# Recognising a helical face of a STAS domain

A phenylalanine stands out from one helix of the target, its broad aromatic ring set among leucines, an isoleucine and a few polar side chains. The target is a STAS domain-containing protein from Halomonadaceae, and the sequence used here may be a single domain of it. The binder is a helical miniprotein of 70 residues.

Target sequence: MTTLLSMPQVSLIAQPCALAVQGDLNVNAAAELAAAGVKWLESSRLADVVLDFSGVTKASSAAISVLFEWLRACHSLGIVVTSIALSTPLERLTSLAELDALIGSPNAEA

Starting binder sequence: SRSERMLRSLRQKLALHEQAVRKGVPGAYNALRRFSRDARRRYADKLEDPDWRAVFEEIDRVIERARRQQ

Backbone model:
């Protein structure tokens, strides 16, 4: 596994077929994390990937924004998102916002 | 009030859906339309309230903008 970005409160980690976030993904970190993940996806040449947000400690719209950016990037690059793992706070936020179908079927035709 | 909290919650959910559409997330347009349909059914007894009507008119505007991006 490789640390792609390490900030005071949040880290971005690459695994063989996974992109993982650990810590507090707040608005201050969101842009850098999103960009670093996109750059890794672009260079990875992966056929598929897991987007792993299970280590995200707080529910925030910033975390959802990063997830959406990577979903778009994977779609554009032809990378199949095999699953999205959410922390309990994020799972609750996405369920309450009625985004759970989008999250549960990340490769669904638009 | 409870009504104000419910309306604020509905607008916050709309903002997340609008972001998904704006970023080009696959399936986002259909998710937004489902959100609107389910909200109208859930709050059917409030559709005559001016404050609620205004929020649903905003949802409709977001849907129309998203449709043009398809």
């Amino acid at each position: 596994m490789t640390t792609l970005l390490s900030m005071p409160q949040v880290s971005l980690i690459a695994q063989p077929c996974a992109l993982a976030v650990q810590g507090d993904l707040n608005v201050n970190a969101a842009a850098e994390l999103a960009a670093a993940g996109v750059k890794w996806l672009e260079s990875s040449r992966l056929a598929d990937v897991v987007l792993d947000f299970s280590g995200v400690t707080k529910a925030s719209s910033a975390a959802i924004s990063v997830l959406f950016e990577w979903l778009r990037a994977c779609h554009s690059l032809g990378i199949v998102v095999t699953s999205i793992a959410l922390s309990t706070p994020l799972e609750r936020l996405t369920s309450l916002a009625e985004l759970d179908a989008l999250i549960g079927s990340p490769n669904a035709e638009a | 009030s409870r009504s104000e909290r419910m309306l604020r919650s509905l607008r916050q959910k709309l903002a997340l859906h609008e972001q998904a559409v704006r970023k080009g997330v696959p399936g986002a347009y259909n998710a937004l339309r489902r959100f609107s349909r389910d909200a109208r059914r859930r709050y059917a007894d409030k559709l005559e309230d001016p404050d609620w009507r205004a929020v649903f008119e905003e949802i409709d505007r977001v849907i129309e903008r998203a449709r043009r991006q398809q």

All the structures and effects described here come from computer prediction, with no assay behind them.

The ring belongs to the target's Phe68, whose helix also carries Ser61, Ile64, Ser65, Glu69, Leu71, Arg72 and His75. A second stretch of the target, from Leu93 to Leu102, supplies more nonpolar surface and the acidic Glu98. The binder meets this site with its first helix, the loop that follows and part of its second helix. Each candidate is made from the best design so far, called the parent, and is compared with it.

## The first helix and its loop

The opening candidate changes the binder's Leu16 to Val, and the predicted effect is strongly negative. In the parent, this first-helix leucine rests against the target's Ser61, Ile64 and Leu99, bridging the two halves of the site. With valine, no reliable bound arrangement emerges. Valine is still hydrophobic, but it is shorter and branches close to the backbone, so it probably cannot span the same distance.

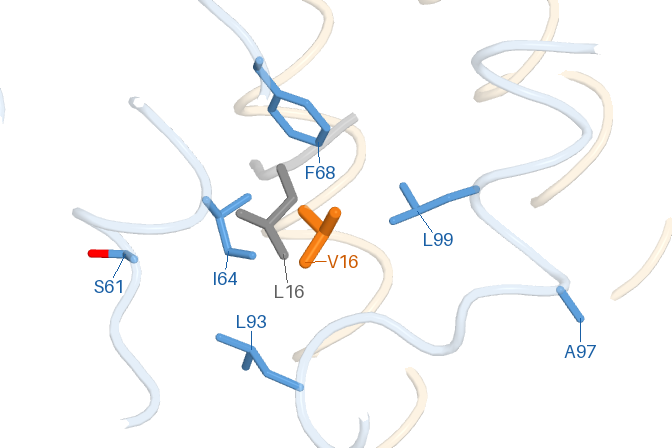
Leu16 to Val near the target's Ser61, Ile64 and Leu99, with the old side chain in gray, the new one in orange and target residues in blue. In every panel, a dashed line is a polar contact in that particular model; the text follows the consensus of the predictions, so the two can differ.

Changing Pro26 to Gln, in the binder's loop, has a negative predicted effect. The proline lies against the target's His75, and without it the binder's position becomes uncertain. Proline offers a compact nonpolar ring and restricts the backbone, whereas glutamine is polar and flexible. Either loss could matter here.

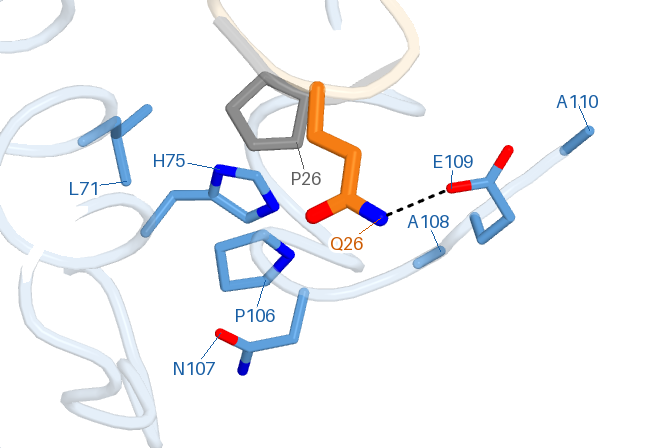
Pro26 to Gln, shown with the target's Leu71, His75 and Pro106 through Ala110.

One candidate combines His17 to Tyr in the first helix with Asn30 to Trp in the second. The predicted effect is sharply negative. The parent's His17 hydrogen-bonds to the backbone of the target's Ala97 and touches Leu99, while Asn30 only grazes Glu109 and Ala110. The candidate cannot be placed with confidence. A longer tyrosine could well disrupt that backbone bond, but the bulky tryptophan may also contribute, and the two cannot be separated.

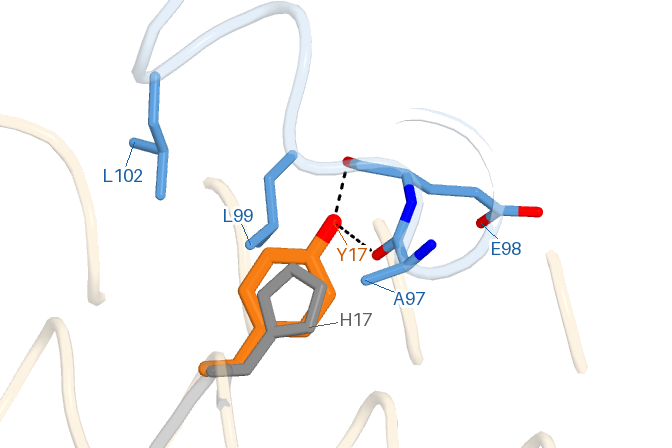
His17 to Tyr beside the target's Ala97, Glu98, Leu99 and Leu102.

## Around the aromatic ring

For Ala20 to Gln, in the binder's first helix, the predicted effect is strongly negative. The alanine's methyl group sits directly against the target's Phe68, and the glutamine version has no dependable docked structure. The likely cause is lack of room: a small side chain lets the helix approach the ring closely, and a longer one would hold it away.

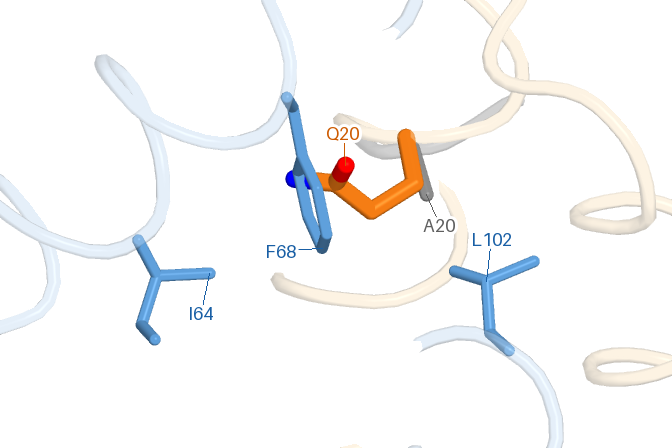
Ala20 to Gln, laid onto the parent's pose, with the target's Ile64, Phe68 and Leu102.

Ala20 to Glu is also strongly negative in its predicted effect. Again the close fit with Phe68 gives way to an uncertain complex. Glutamate would bring a charge into nonpolar surroundings, but neutral glutamine fares badly too, so size and polarity are the more economical explanation for both.

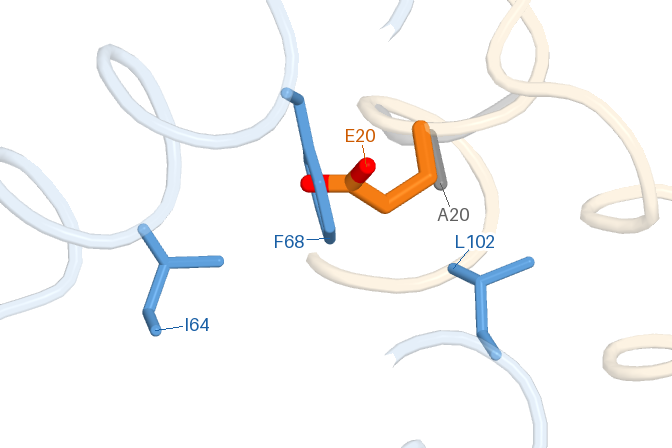
Ala20 to Glu, superimposed on the parent's pose, near the target's Ile64, Phe68 and Leu102.

Gln19 to Glu in the first helix, together with Asn30 to Arg in the second, gives a positive predicted effect. Glu19 does what the glutamine did, hydrogen-bonding to the target's Ser65 and lying along Ser65 and Phe68. Arg30 finds no lasting partner on the target. Nearby, the binder's Lys23 trades simple contact with Ser65 for a hydrogen bond to its backbone. A carboxylate is a good acceptor for a serine hydroxyl and might also help position Lys23, one turn along the helix, though this candidate cannot assign the gain to either change. Both are carried forward in the new parent.

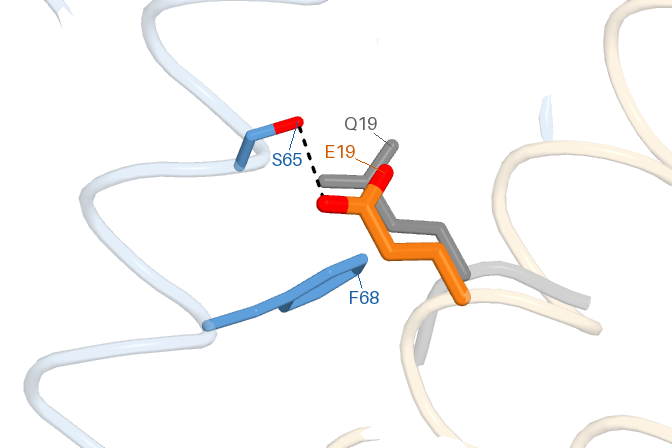
Gln19 to Glu next to the target's Ser65 and Phe68.

Returning Arg30 to Asn while changing Ala54 to Glu, in the binder's third helix, leaves the predicted effect neutral. Neither position holds a steady contact with the target before or after, although the binder's Pro26 now touches the target's Asn107. This hints that Glu19 matters more than Arg30 in the earlier gain, but the change at position 54 could mask a loss. The parent stays, with Arg30.

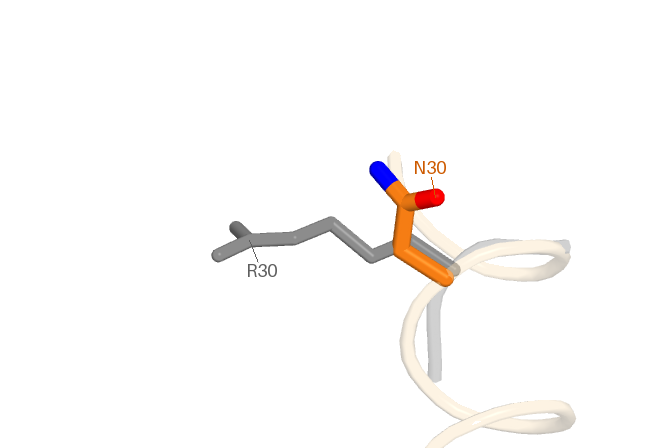
Arg30 to Asn, with no target residue close enough to be drawn.

With Val25 to Met in the loop, the predicted effect is essentially nil. Valine nestles among the target's Phe68, Leu71 and Leu102. Methionine keeps these partners and reaches Arg72, which the binder's Lys23 now touches too. In exchange, the binder's Lys13 and Lys23 lose their hydrogen bonds to the backbone of Leu96 and Ser65, respectively, and Pro26 leaves His75. The patch seems to accept a longer hydrophobic side chain, with gains and losses cancelling. Val25 is retained.

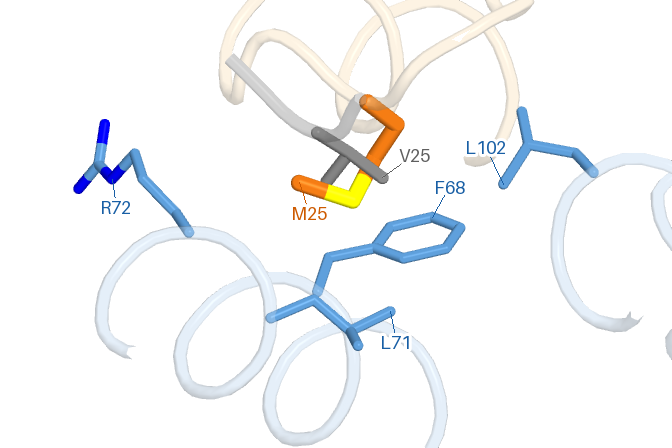
Val25 to Met among the target's Phe68, Leu71, Arg72 and Leu102.

## The nonpolar floor and its borders

Leu16 to Ala has a strongly negative predicted effect. The leucine's contacts with the target's Ser61, Ile64 and Leu99 are replaced by no convincing binding mode at all. Alanine suits a helix well, so this result, taken with that for valine, points to lost hydrophobic reach more than to a weakened helix.

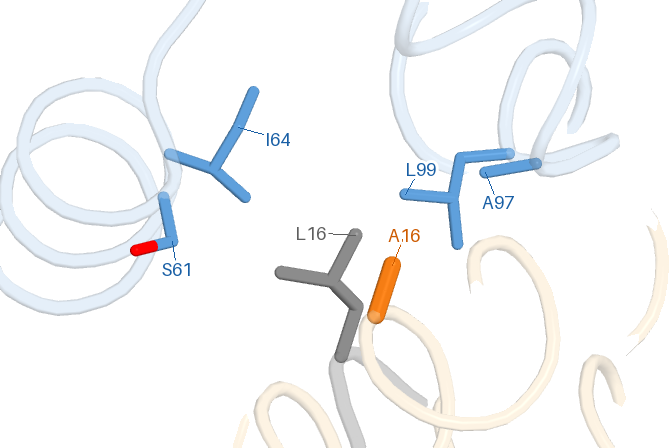
Leu16 to Ala, with the target's Ser61, Ile64, Ala97 and Leu99.

The predicted effect of Leu16 to Lys is likewise heavily negative, and the complex is again poorly defined. Lysine has length to spare, but it is unbranched and would put a charge where leucine meets the target's Ile64 and Leu99. Together, the three substitutions suggest that this position needs both sufficient bulk and a nonpolar tip.

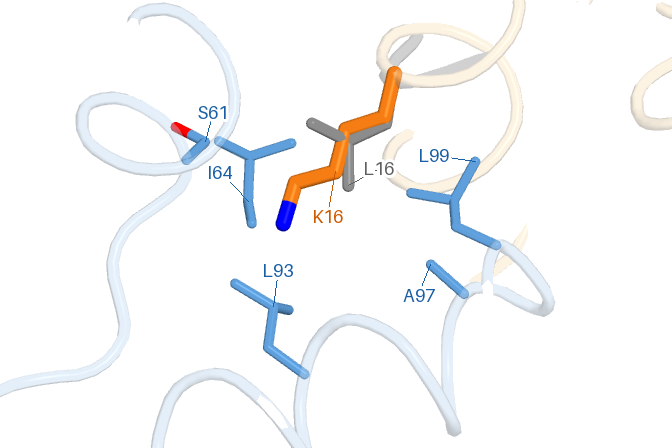
Leu16 to Lys, laid onto the parent's pose, near the target's Ser61, Ile64, Leu93 and Leu99.

When the binder's Glu19 is changed to His, the predicted effect is strongly negative. Glutamate bonds to the target's Ser65 while lying against Phe68, and the histidine version yields no trustworthy placement. Histidine can form hydrogen bonds, but its rigid ring may be unable to serve both partners as the flexible chains of glutamine and glutamate do.

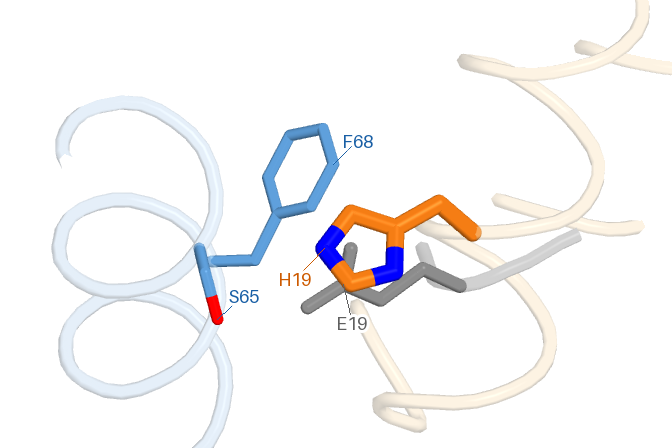
Glu19 to His beside the target's Ser65 and Phe68.

Two loop changes, Pro26 to Ala and Gly27 to Phe, together have a negative predicted effect. Ala26 gives up the proline's contact with the target's His75. Gly27 had only brushed Ala108 and Glu109, whereas Phe27 settles against Leu71 and Leu102, both of which the binder's Val25 now loses. Lys23 also loses its bond to the Ser65 backbone, while the binder's Leu16 and Arg30 pick up contacts with Ala97 and Ala110, respectively. The new ring appears mostly to take over surface that was already covered. Loss of proline or glycine may also reshape the loop, so neither change can be blamed alone.

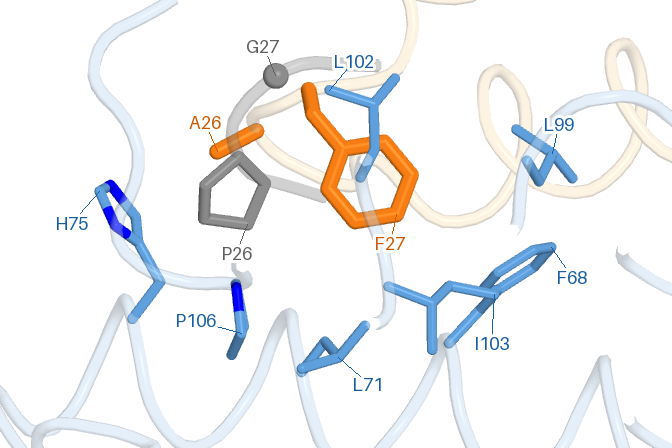
Pro26 to Ala and Gly27 to Phe, with target residues including Phe68, Leu71, His75 and Leu102.

Pairing Glu19 to Gly with Arg34 to Gln, in the second helix, is negative in its predicted effect. Glycine cannot make the side-chain bond to the target's Ser65 and scarcely reaches Phe68. Gln34 loses the arginine's faint touch on Ala101. The binder's Lys23 lets go of the Ser65 backbone, though Leu16 gains contact with Leu93. Position 19 is the likelier cause, given its lost contacts and glycine's tendency to loosen helices, but it is not tested alone here.

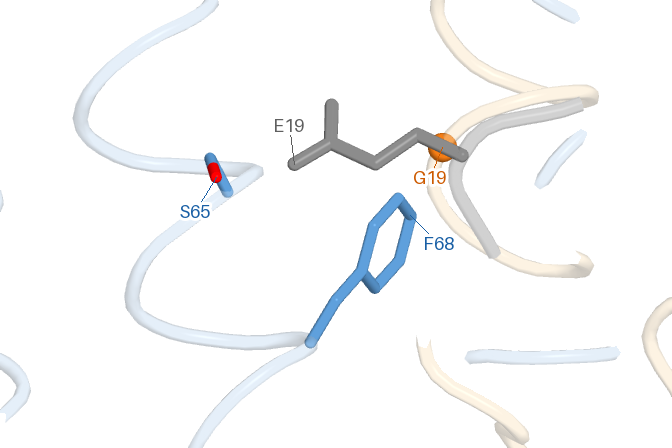
Glu19 to Gly near the target's Ser65 and Phe68.

## The flanks and the outer surface

The binder's Gln12 to Phe brings a strongly positive predicted effect. This position lies one turn before Leu16 in the first helix, and its glutamine has no regular contact with the target. Phenylalanine reaches the target's Leu93, and no other contact is lost. The ring probably extends the hydrophobic interface over a leucine that the parent leaves largely unused. This candidate becomes the parent.

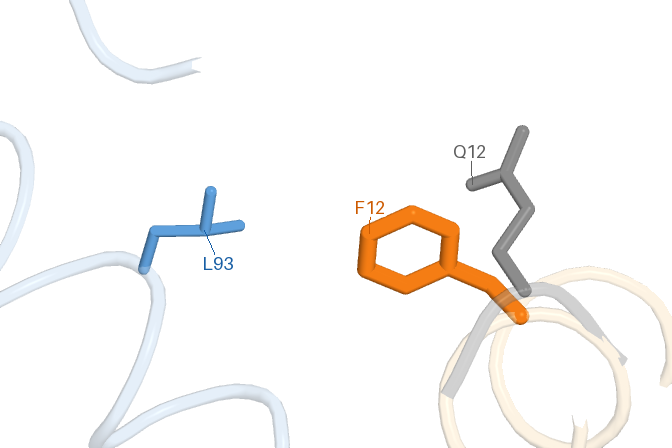
Gln12 to Phe beside the target's Leu93.

Changing Lys23 to Leu, near the end of the first helix, has a strongly negative predicted effect. Lysine forms a salt bridge with the target's Glu69 and a hydrogen bond to the backbone of Ser65. Leucine touches Phe68 and Glu69 but can make neither polar interaction. The binder's Glu19 also stops resting against Ser65 and Phe68, and Pro26 parts from Ala108. Added nonpolar contact seems a poor substitute for a positive charge beside this glutamate.

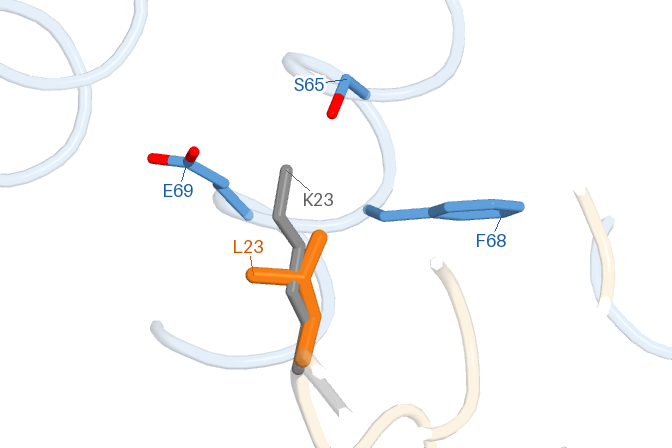
Lys23 to Leu with the target's Ser65, Phe68 and Glu69.

For Ala28 to Asp, at the start of the binder's second helix, the predicted effect is steeply negative. The alanine only just meets the target's Leu102, yet the aspartate version has no well-defined bound structure. So light a contact does not explain the result by itself. A carboxylate may be costly to shield from water beside the leucine, or it may disturb the binder's own turn.

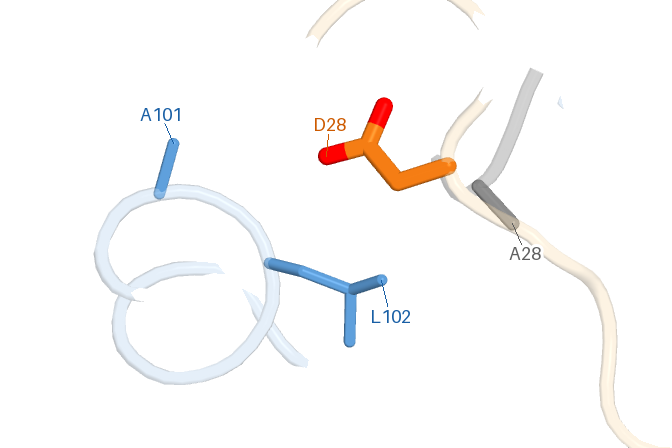
Ala28 to Asp, placed on the parent's pose, near the target's Ala101 and Leu102.

Asp49 to Leu, in the loop between the binder's second and third helices, has a positive predicted effect. Neither side chain makes a steady contact with the target, so the contacts offer no explanation. An indirect influence on the binder's fold or net charge is possible. The change is kept.

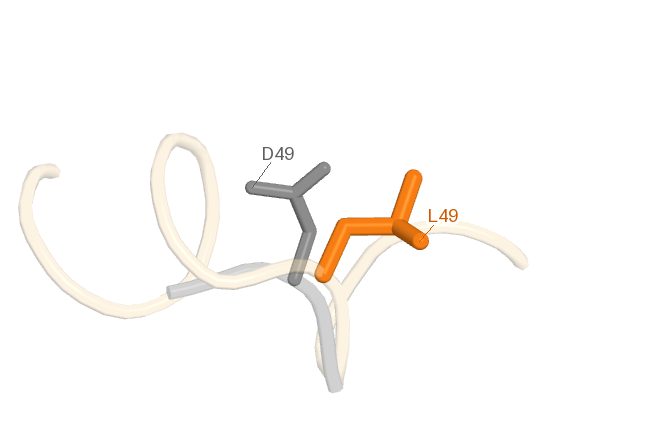
Asp49 to Leu, with no target residue near enough to be shown.

## The interface as a whole

This last parent is the best design overall. It carries Gln12 to Phe, Gln19 to Glu, Asn30 to Arg and Asp49 to Leu. Its predicted effect relative to the start is strongly positive, and its interface is modelled with confidence.

Final binder sequence: SRSERMLRSLRFKLALHEEAVRKGVPGAYRALRRFSRDARRRYADKLELPDWRAVFEEIDRVIERARRQQ

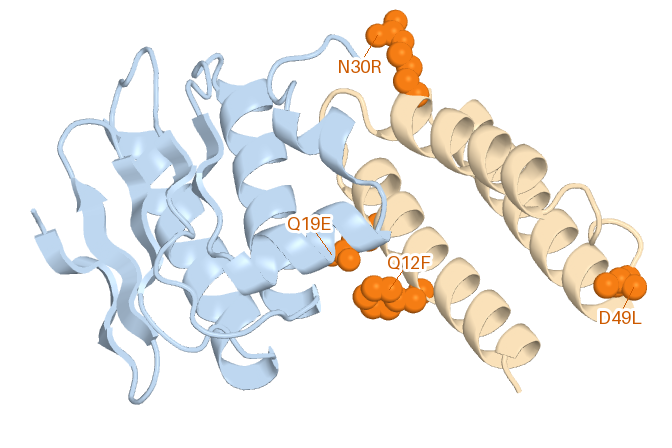
The whole final complex, with the target in pale blue, the binder in pale orange and the side chains that differ from the start as orange spheres.

The predictions favor a binder with a hydrophobic stripe of carefully sized side chains: an aromatic ring at position 12 over the target's Leu93, leucine at 16 against Ile64 and Leu99, and a small alanine at 20 against Phe68. In the loop, valine or methionine at 25 covers Phe68, Leu71 and Leu102, and proline is preferred at 26, beside His75.

Along the stripe's edges, they favor specific polar partners: glutamate at 19, or glutamine, for the target's Ser65, and lysine at 23 for Glu69 and the Ser65 backbone. His17, which bonds to the backbone of Ala97 and Glu98 in the final model, looks worth keeping, although it is never changed alone. The binder's Lys13 and Arg42 form modelled salt bridges with Glu98, but their importance is untested.

The predictions disfavor shrinking or charging position 16, putting longer polar side chains at 20, placing histidine at 19, replacing the charge at 23 with leucine, and introducing aspartate at 28. Extra hydrophobic bulk is favored where it covers fresh nonpolar surface, as at the target's Leu93, and shows no predicted benefit where it displaces contacts the binder already makes.